Student: What stands out at this site on the target, an SRPBCC family protein from Pseudomonadota?

Tutor: A helix-borne phenylalanine, with leucine and methionine nearby, offering a nonpolar surface to the third helix of our 71-residue minibinder. Every structure and binding effect we discuss is computed, and none is measured.

Student: Here is the target: MTEQNVRVTIVNHAAVDIAAPPAAVWQTILDEYIEAKKFREIGYAIEPLDDPAACLGGYRIRLEQDGAVVDERLCHVTERDEIAHRLSMFADYLAGGMIVYATYHAEAAPGGTRYRLDCHSTLGIPQPAGAGRAEIAAAVAEMTAQFDAALTGYLESIKAKLETRG

And the starting binder, our first parent sequence: SELRKVLKEQREFLEELKEIVKKNGDEDPQELFKELRKKMEDFLKKHPEYRNFLRQILFFDLFFLMSKKKR

Co-folded model of the target and the binder:
Amino acid sequence: MTEQNVRVTIVNHAAVDIAAPPAAVWQTILDEYIEAKKFREIGYAIEPLDDPAACLGGYRIRLEQDGAVVDERLCHVTERDEIAHRLSMFADYLAGGMIVYATYHAEAAPGGTRYRLDCHSTLGIPQPAGAGRAEIAAAVAEMTAQFDAALTGYLESIKAKLETRG
Amino acid sequence: SELRKVLKEQREFLEELKEIVKKNGDEDPQELFKELRKKMEDFLKKHPEYRNFLRQILFFDLFFLMSKKKR
């Protein structure tokens, strides 16, 4: 019941090489995460935050269905470096308790750009009291592999889009 | 362990969602996402003790999966 949630952090690093200029990849990052295009496209309403704690910007995403809120998150910009082409975001899943920190890098590389995504996600795992370190480590490893596949697939889709319409 | 069994079932379910997205790549993204969410809610009913945990990790994957809406 209580004491059965073990909070863990899942850490992911993914990258893809894209035959496109760094500025084009950087603009894609801004469209996705500053303009919140990825959320608008699937029906989320986006509300800019005016909380002083969102000092570099941010927004609330909210999805409603049949008059009820079915998903809601606060997203804060925690770093925006126009020179390095690096954007960092913090997402609070609110009711779910999951917190995600992500960094998106568009680095110049031979032949174009290396798009890197680094992600730290904290969440609670329901576990019996006294669950062993080995069992928790195995679950973390399985979730890490699952999240790696999701992030890699996403980066490959961005690569495909940019390379077919340069 | 029970956790490992639940995570295995969740991975199998996630593969089902990936196939739906693959077969329905031309569907309106908002309608596709609604369809996936309905299937997710049905899956979560089977695992009430893990509902919040599973919902969070499935939503993580779902956002990146939906970002593949155009090939």

The first trial is L7H, F60E and M66D. Binder L7 touches target A139, F60 meets target M98, C119, F147 and L151, and M66 meets target I42. Tighter or looser binding?

Tutor: Far looser, by prediction. The binder shifts, and E60 pairs with target K38, away from the nonpolar pocket. A carboxylate probably cannot replace that ring, though three mutations share the blame.

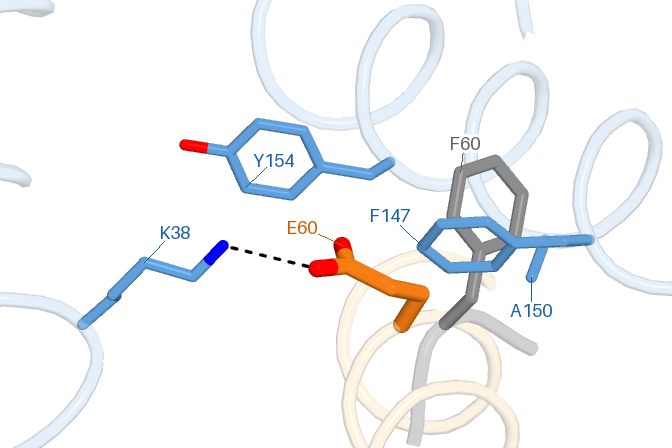
F60E with target K38, F147, A150 and Y154; old side chains are gray, new ones orange and target residues blue. These views use one predicted model apiece and draw its polar contacts as dashes; the discussion ignores those that don't recur across predictions.

Student: Predict the direction for L14T, F59R and K68Y. The old residues touch target Q146, D71, and G153 with S157, respectively.

Tutor: Neither direction; predicted affinity is about unchanged, so the parent sequence stays. R59 forms a salt bridge with target D71 and bonds to nearby backbone, but sits close to the positive target R73, which may cancel the benefit.

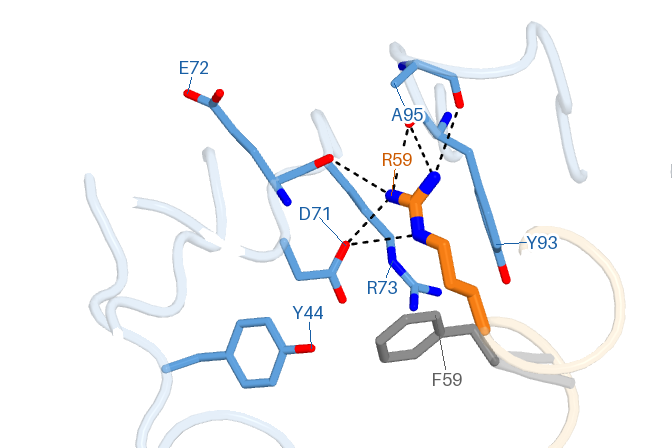
F59R with target D71, E72, R73, Y93 and A95.

Student: Binder Q56 hydrogen-bonds to the backbone of target G96 and M98, M66 touches target I42, and K68 touches target G153 and S157. Is my colleague correct that Q56K, M66K and K68L weaken binding?

Tutor: Yes, greatly, in the model. The binder moves, K56 bonds to target S121 instead, K66 pairs with target E41, and L68 loses contact. Lysine cannot both donate and accept hydrogen bonds as glutamine does, which may matter here.

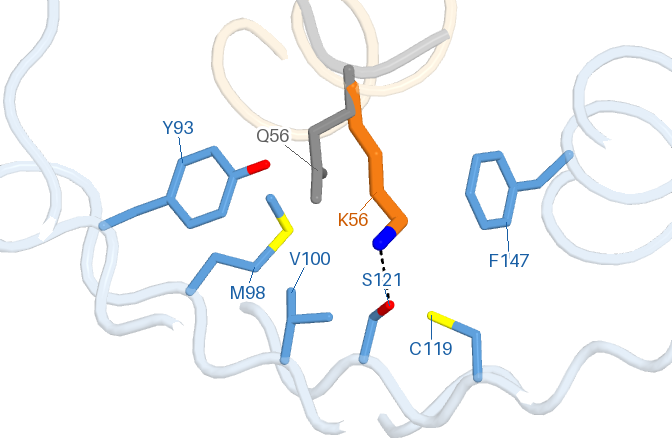
Q56K with target M98, S121 and F147.

Student: I'm worried about L7F, R11Q and F53S. L7 touches target A139, R11 pairs with target E142, and F53 covers target L123, I125, P126 and M143. Should I be?

Tutor: No, predicted binding holds level. The salt bridge goes and S53 keeps only target I125, while F7 adds target M143. That may compensate, or the lost contacts may matter little.

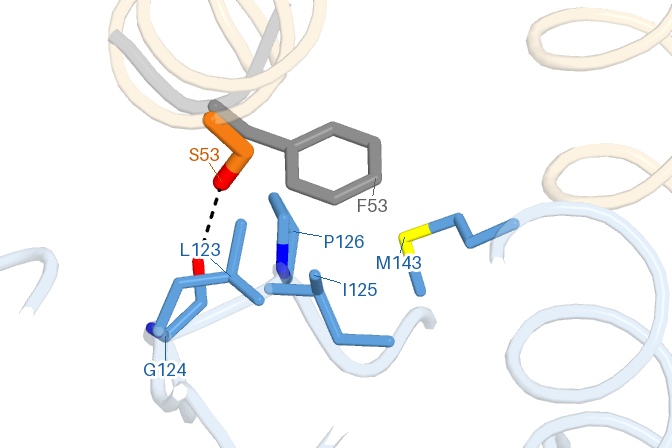
F53S with target L123, I125, P126 and M143.

Student: Do we lose affinity with L3F, D61W and K68M? L3 lies against target I125 and A139, D61 bonds to target Q146, and K68 touches target G153 and S157.

Tutor: Yes, predicted affinity falls sharply. F3 reaches target P128 and E135, W61 covers target Q146, F147 and A150, and M68 keeps target G153. Binder Q30 leaves target I42 and G43, so the added bulk may disturb the fit elsewhere.

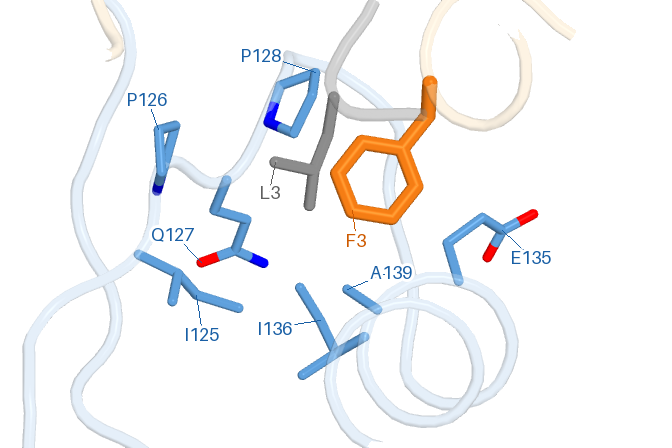
L3F with target I125, P128, E135 and A139.

Student: How do R4K, Y50Q and Q56S change affinity? R4 pairs with target E142, Y50 rests on target P126, and Q56 holds the backbone of target G96 and M98.

Tutor: They are expected to lower it a lot. K4 loses contact, Q50 stays on the proline, and S56 bonds only to target G96. Serine may be too short to bridge both backbone sites.

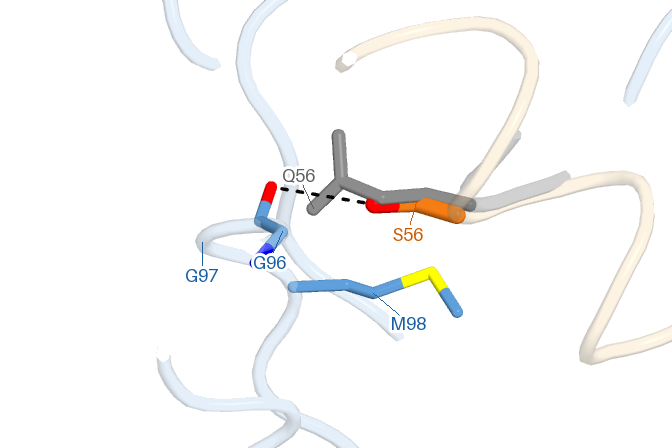
Q56S with target G96, G97 and M98.

Student: Tighter or looser after F33M, R55F and Q56G? F33 contacts target I42, Y44 and L63, R55 bonds to target V70's backbone, and Q56 has its backbone bonds.

Tutor: Looser, the prediction says. M33 keeps only target L63, F55 trades its hydrogen bond for packing, and G56 hardly reaches target M98. Every Q56 replacement has accompanied a loss, suggesting its amide matters, though none came alone.

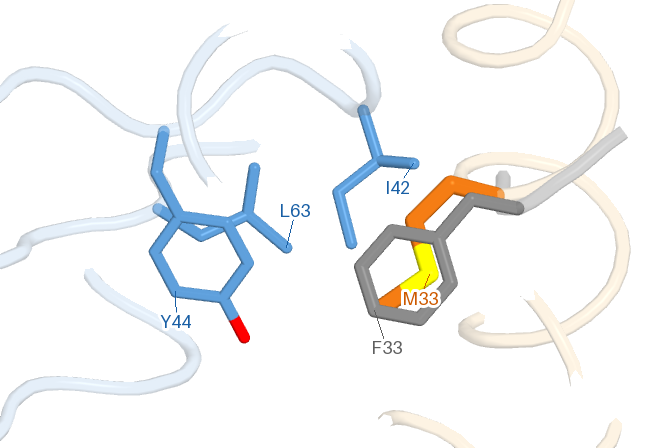
F33M with target I42, Y44 and L63.

Student: Which direction for R4L, F33Y and F63V? R4 pairs with target E142, F33 contacts target I42, Y44 and L63, and binder F63 meets target F39, I42, Y44 and R73.

Tutor: Upward; computed affinity rises, and this becomes the parent sequence. L4 lies against target A138 and E142. Y33 keeps the ring's contacts and adds a hydrogen bond to target Y44, while V63 keeps its partners except target R73. The hydroxyl and a less crowded fit may both help, but neither is isolated.

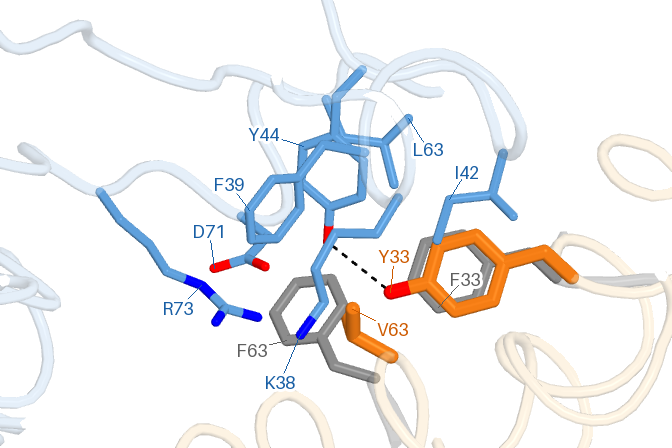
F63V and F33Y with target F39, I42, Y44, L63 and R73.

Student: My colleague expects weaker binding from K8R, Q30R and F64Q. K8 grazes target E142, Q30 touches target I42 and G43, and F64 meets target A150, L151 and Y154. Is that so?

Tutor: No, modelled binding is comparable, and we keep the parent sequence. R8 stays peripheral and R30 adds a bond to target R40's backbone. Q64 gives up target Y154 but hydrogen-bonds to target K38, plausibly an even trade.

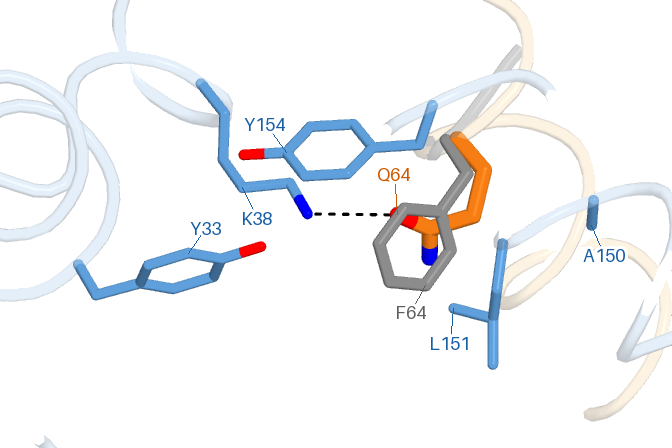
F64Q with target K38, A150, L151 and Y154.

Student: Should I fear Y50F, K68R and R71M? Y50 rests on target P126, K68 touches target S157, and R71 only brushes target K161.

Tutor: No, they seem to leave predicted binding alone. F50 keeps the proline, R68 touches target G153, and M71 has no lasting partner. The Y50 hydroxyl and these tail contacts look dispensable.

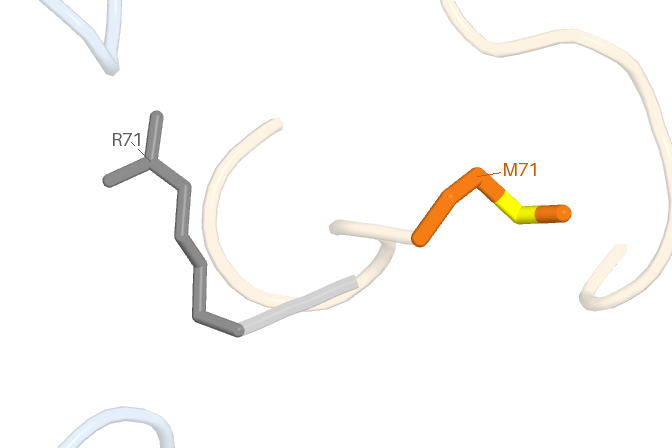
R71M, with no target residue close enough to draw.

Student: Do Y33R, R55Q and F59Y cost affinity? Binder Y33 bonds to target Y44, R55 to target V70's backbone, and F59 lies on target V70 and D71.

Tutor: Yes, a large drop is predicted. R33 loses target Y44, although Q55 keeps its bond and Y59 adds target L63. Binder F60 also loses target V100 and L151, so the pocket may be less well filled.

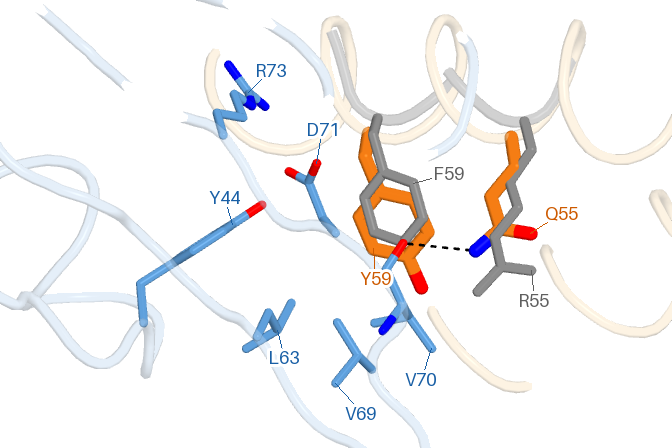
F59Y and R55Q with target L63, V70, D71 and R73.

Student: What about L7Q, F60V and K68R? L7 contacts target A139, E142 and M143, F60 fills the pocket by target F147, and K68 touches target S157.

Tutor: They are predicted to lower affinity greatly. The binder shifts, Q7 loses target M143, R68 pairs with target E32 and E41, and V60 has no stable contact. Valine is nonpolar but presumably too short; together with F60E, this suggests the pocket needs both bulk and hydrophobicity.

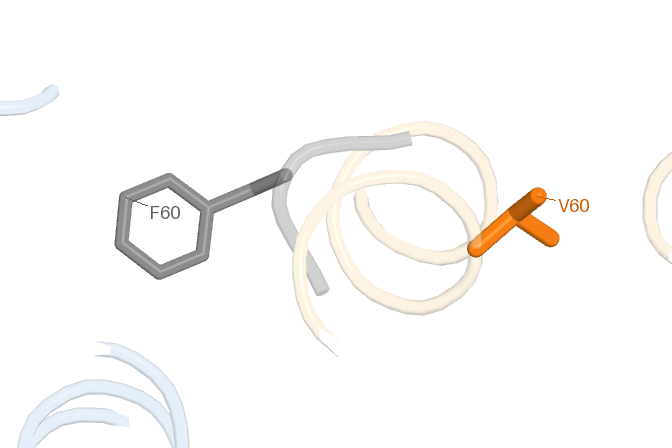
F60V, with no target residue near enough to show.

Student: Tighter or looser with L3M, R11E and F59Y? L3 skims target I125 and its neighbors, R11 pairs with target E142, and F59 lies on target V70 and D71.

Tutor: Much looser, as modelled. The binder repositions, with M3 against target P128 and I136 and Y59 against target K38. E11 now sits near target E142. Since glutamine was tolerated there, repulsion is a likelier culprit than the missing salt bridge, though F59Y has now accompanied two losses.

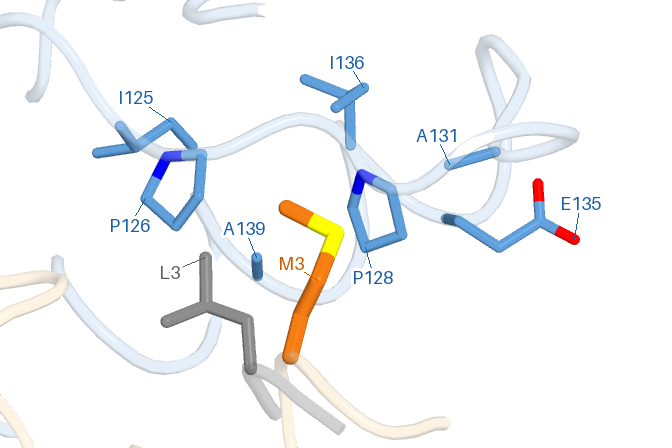
L3M with target P128, E135, I136 and A139.

Student: Predict the direction for R11V, V63L and K70H. R11 pairs with target E142, V63 meets target F39, I42 and Y44, and K70 touches target E41 and K161.

Tutor: Downward; computed affinity drops a lot. V11 keeps only target Q146, binder L63 loses target Y44, and H70 scarcely makes contact. Size alone is a poor explanation, since the larger phenylalanine also fitted at binder position 63, and the contacts identify no single cause.

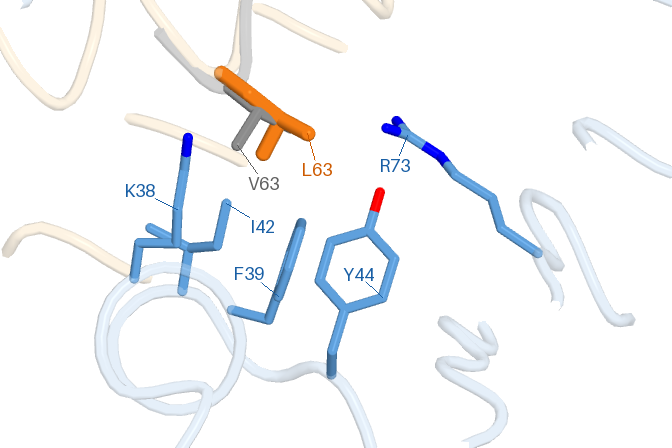
V63L with target F39, I42 and Y44.

Student: My colleague thinks V63P, F64Q and R71S bind more poorly. V63 sits on target F39, I42 and Y44, F64 on target A150, L151 and Y154, and R71 brushes target K161. Your opinion?

Tutor: The prediction agrees: far more poorly. The binder shifts, P63 keeps only target I42, Q64 moves to target S157, and S71 has no steady partner. F64Q was tolerated earlier, so I suspect proline, which lacks the backbone NH a helix needs.

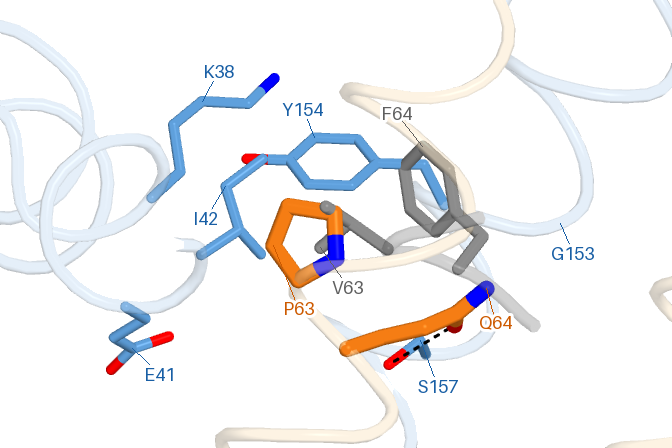
F64Q and V63P with target K38, I42, Y154 and S157.

Student: Might L3A, K8Q and F59Q wreck binding? L3 and K8 only graze the target, while F59 lies on target V70 and D71.

Tutor: Yes, binding is predicted to worsen severely. No reliable arrangement of the complex emerges, so there are no new contacts to explain why.

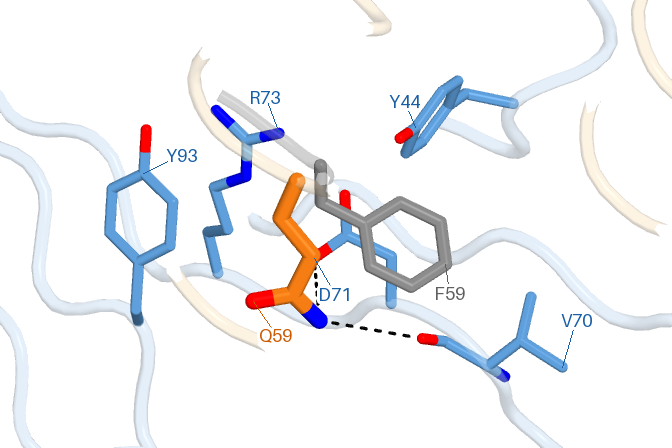
F59Q with target V70, D71 and R73.

Student: Do we lose affinity with E49R, D61I and F64Q? E49 has no steady partner, D61 now barely reaches target Q146, F147 and A150, and F64 meets target A150, L151 and Y154.

Tutor: No, we gain predicted affinity, and this is the new parent sequence. R49 forms a salt bridge with target E3, I61 rests on target F147 and A150, and Q64 again bonds to target K38. F64Q brought no evident gain before, so the new charge pair, or replacing a carboxylate beside a nonpolar patch, seems the likelier source.

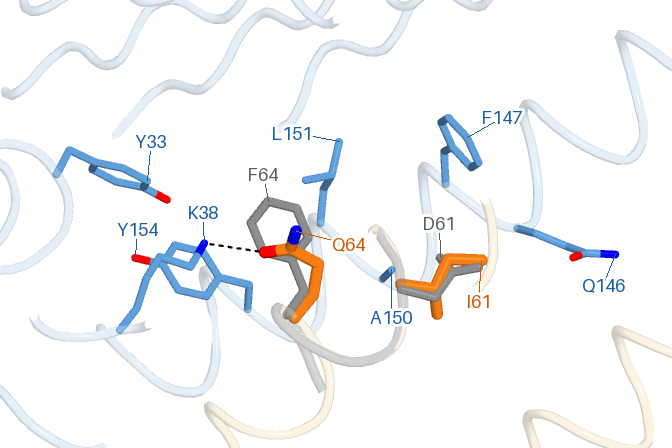
F64Q and D61I with target K38, F147, A150 and L151.

Student: How do N52K, F53M and F59N change affinity? N52 has no regular partner, F53 covers target L123 through P126 and M143, and F59 lies on target V70 and D71.

Tutor: They are expected to leave it unchanged, so the parent sequence stands. K52 grazes target A95 and G96, M53 keeps target I125 and P126, and N59 keeps target D71. Neither ring appears essential.

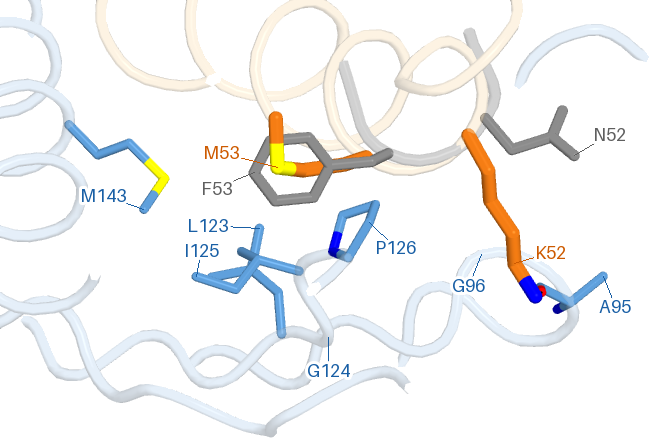
F53M and N52K with target A95, G96, I125 and P126.

Student: Tighter or looser after Q30K, K38R and I57M? Q30 touches target I42 and G43, binder K38 has no steady target contact, and I57 meets target L123 and F147.

Tutor: Far looser, by prediction. The binder shifts, K30 loses contact, R38 pairs with target D66, and M57 exchanges target L123 for Q146. Isoleucine's shape may help seat the helix, but the cause is unresolved.

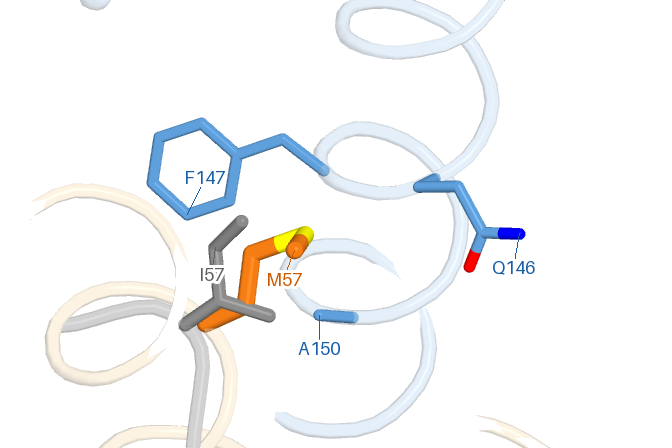
I57M with target Q146, F147 and A150.

Student: Which design is best overall?

Tutor: The one carrying R4L, F33Y, F63V, E49R, D61I and F64Q, with a confidently modelled interface and stronger predicted binding than the start: SELLKVLKEQREFLEELKEIVKKNGDEDPQELYKELRKKMEDFLKKHPRYRNFLRQILFFILVQLMSKKKR

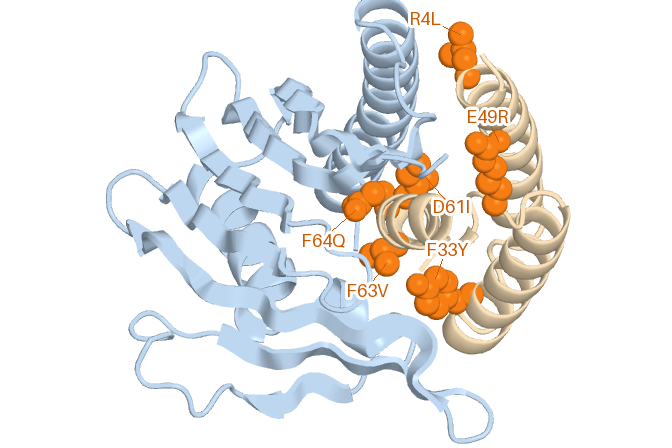
The final complex, with the target pale blue, the binder pale orange and side chains that differ from the start as orange spheres.

Student: So what does this target want from a binder?

Tutor: The predictions favor a large nonpolar side chain, F60, in the pocket of target V100, C119, F147 and L151, flanked by I57 and I61. They favor Q56 bonding to the backbone of target G96 and M98, Y33 and V63 on the patch around target I42, L4 and L7 along the helix bearing target A139, and R49 opposite target E3. Binder positions 53, 64 and 68 can accept polar residues, while 59 tolerates arginine or asparagine but fares badly in designs with tyrosine or glutamine.

They disfavor shrinking or charging F60, replacing Q56, putting an acid near target E142 and placing proline within the third helix. Every design that changes binder L3 also fares badly. Because mutations always come in threes, each preference remains an inference.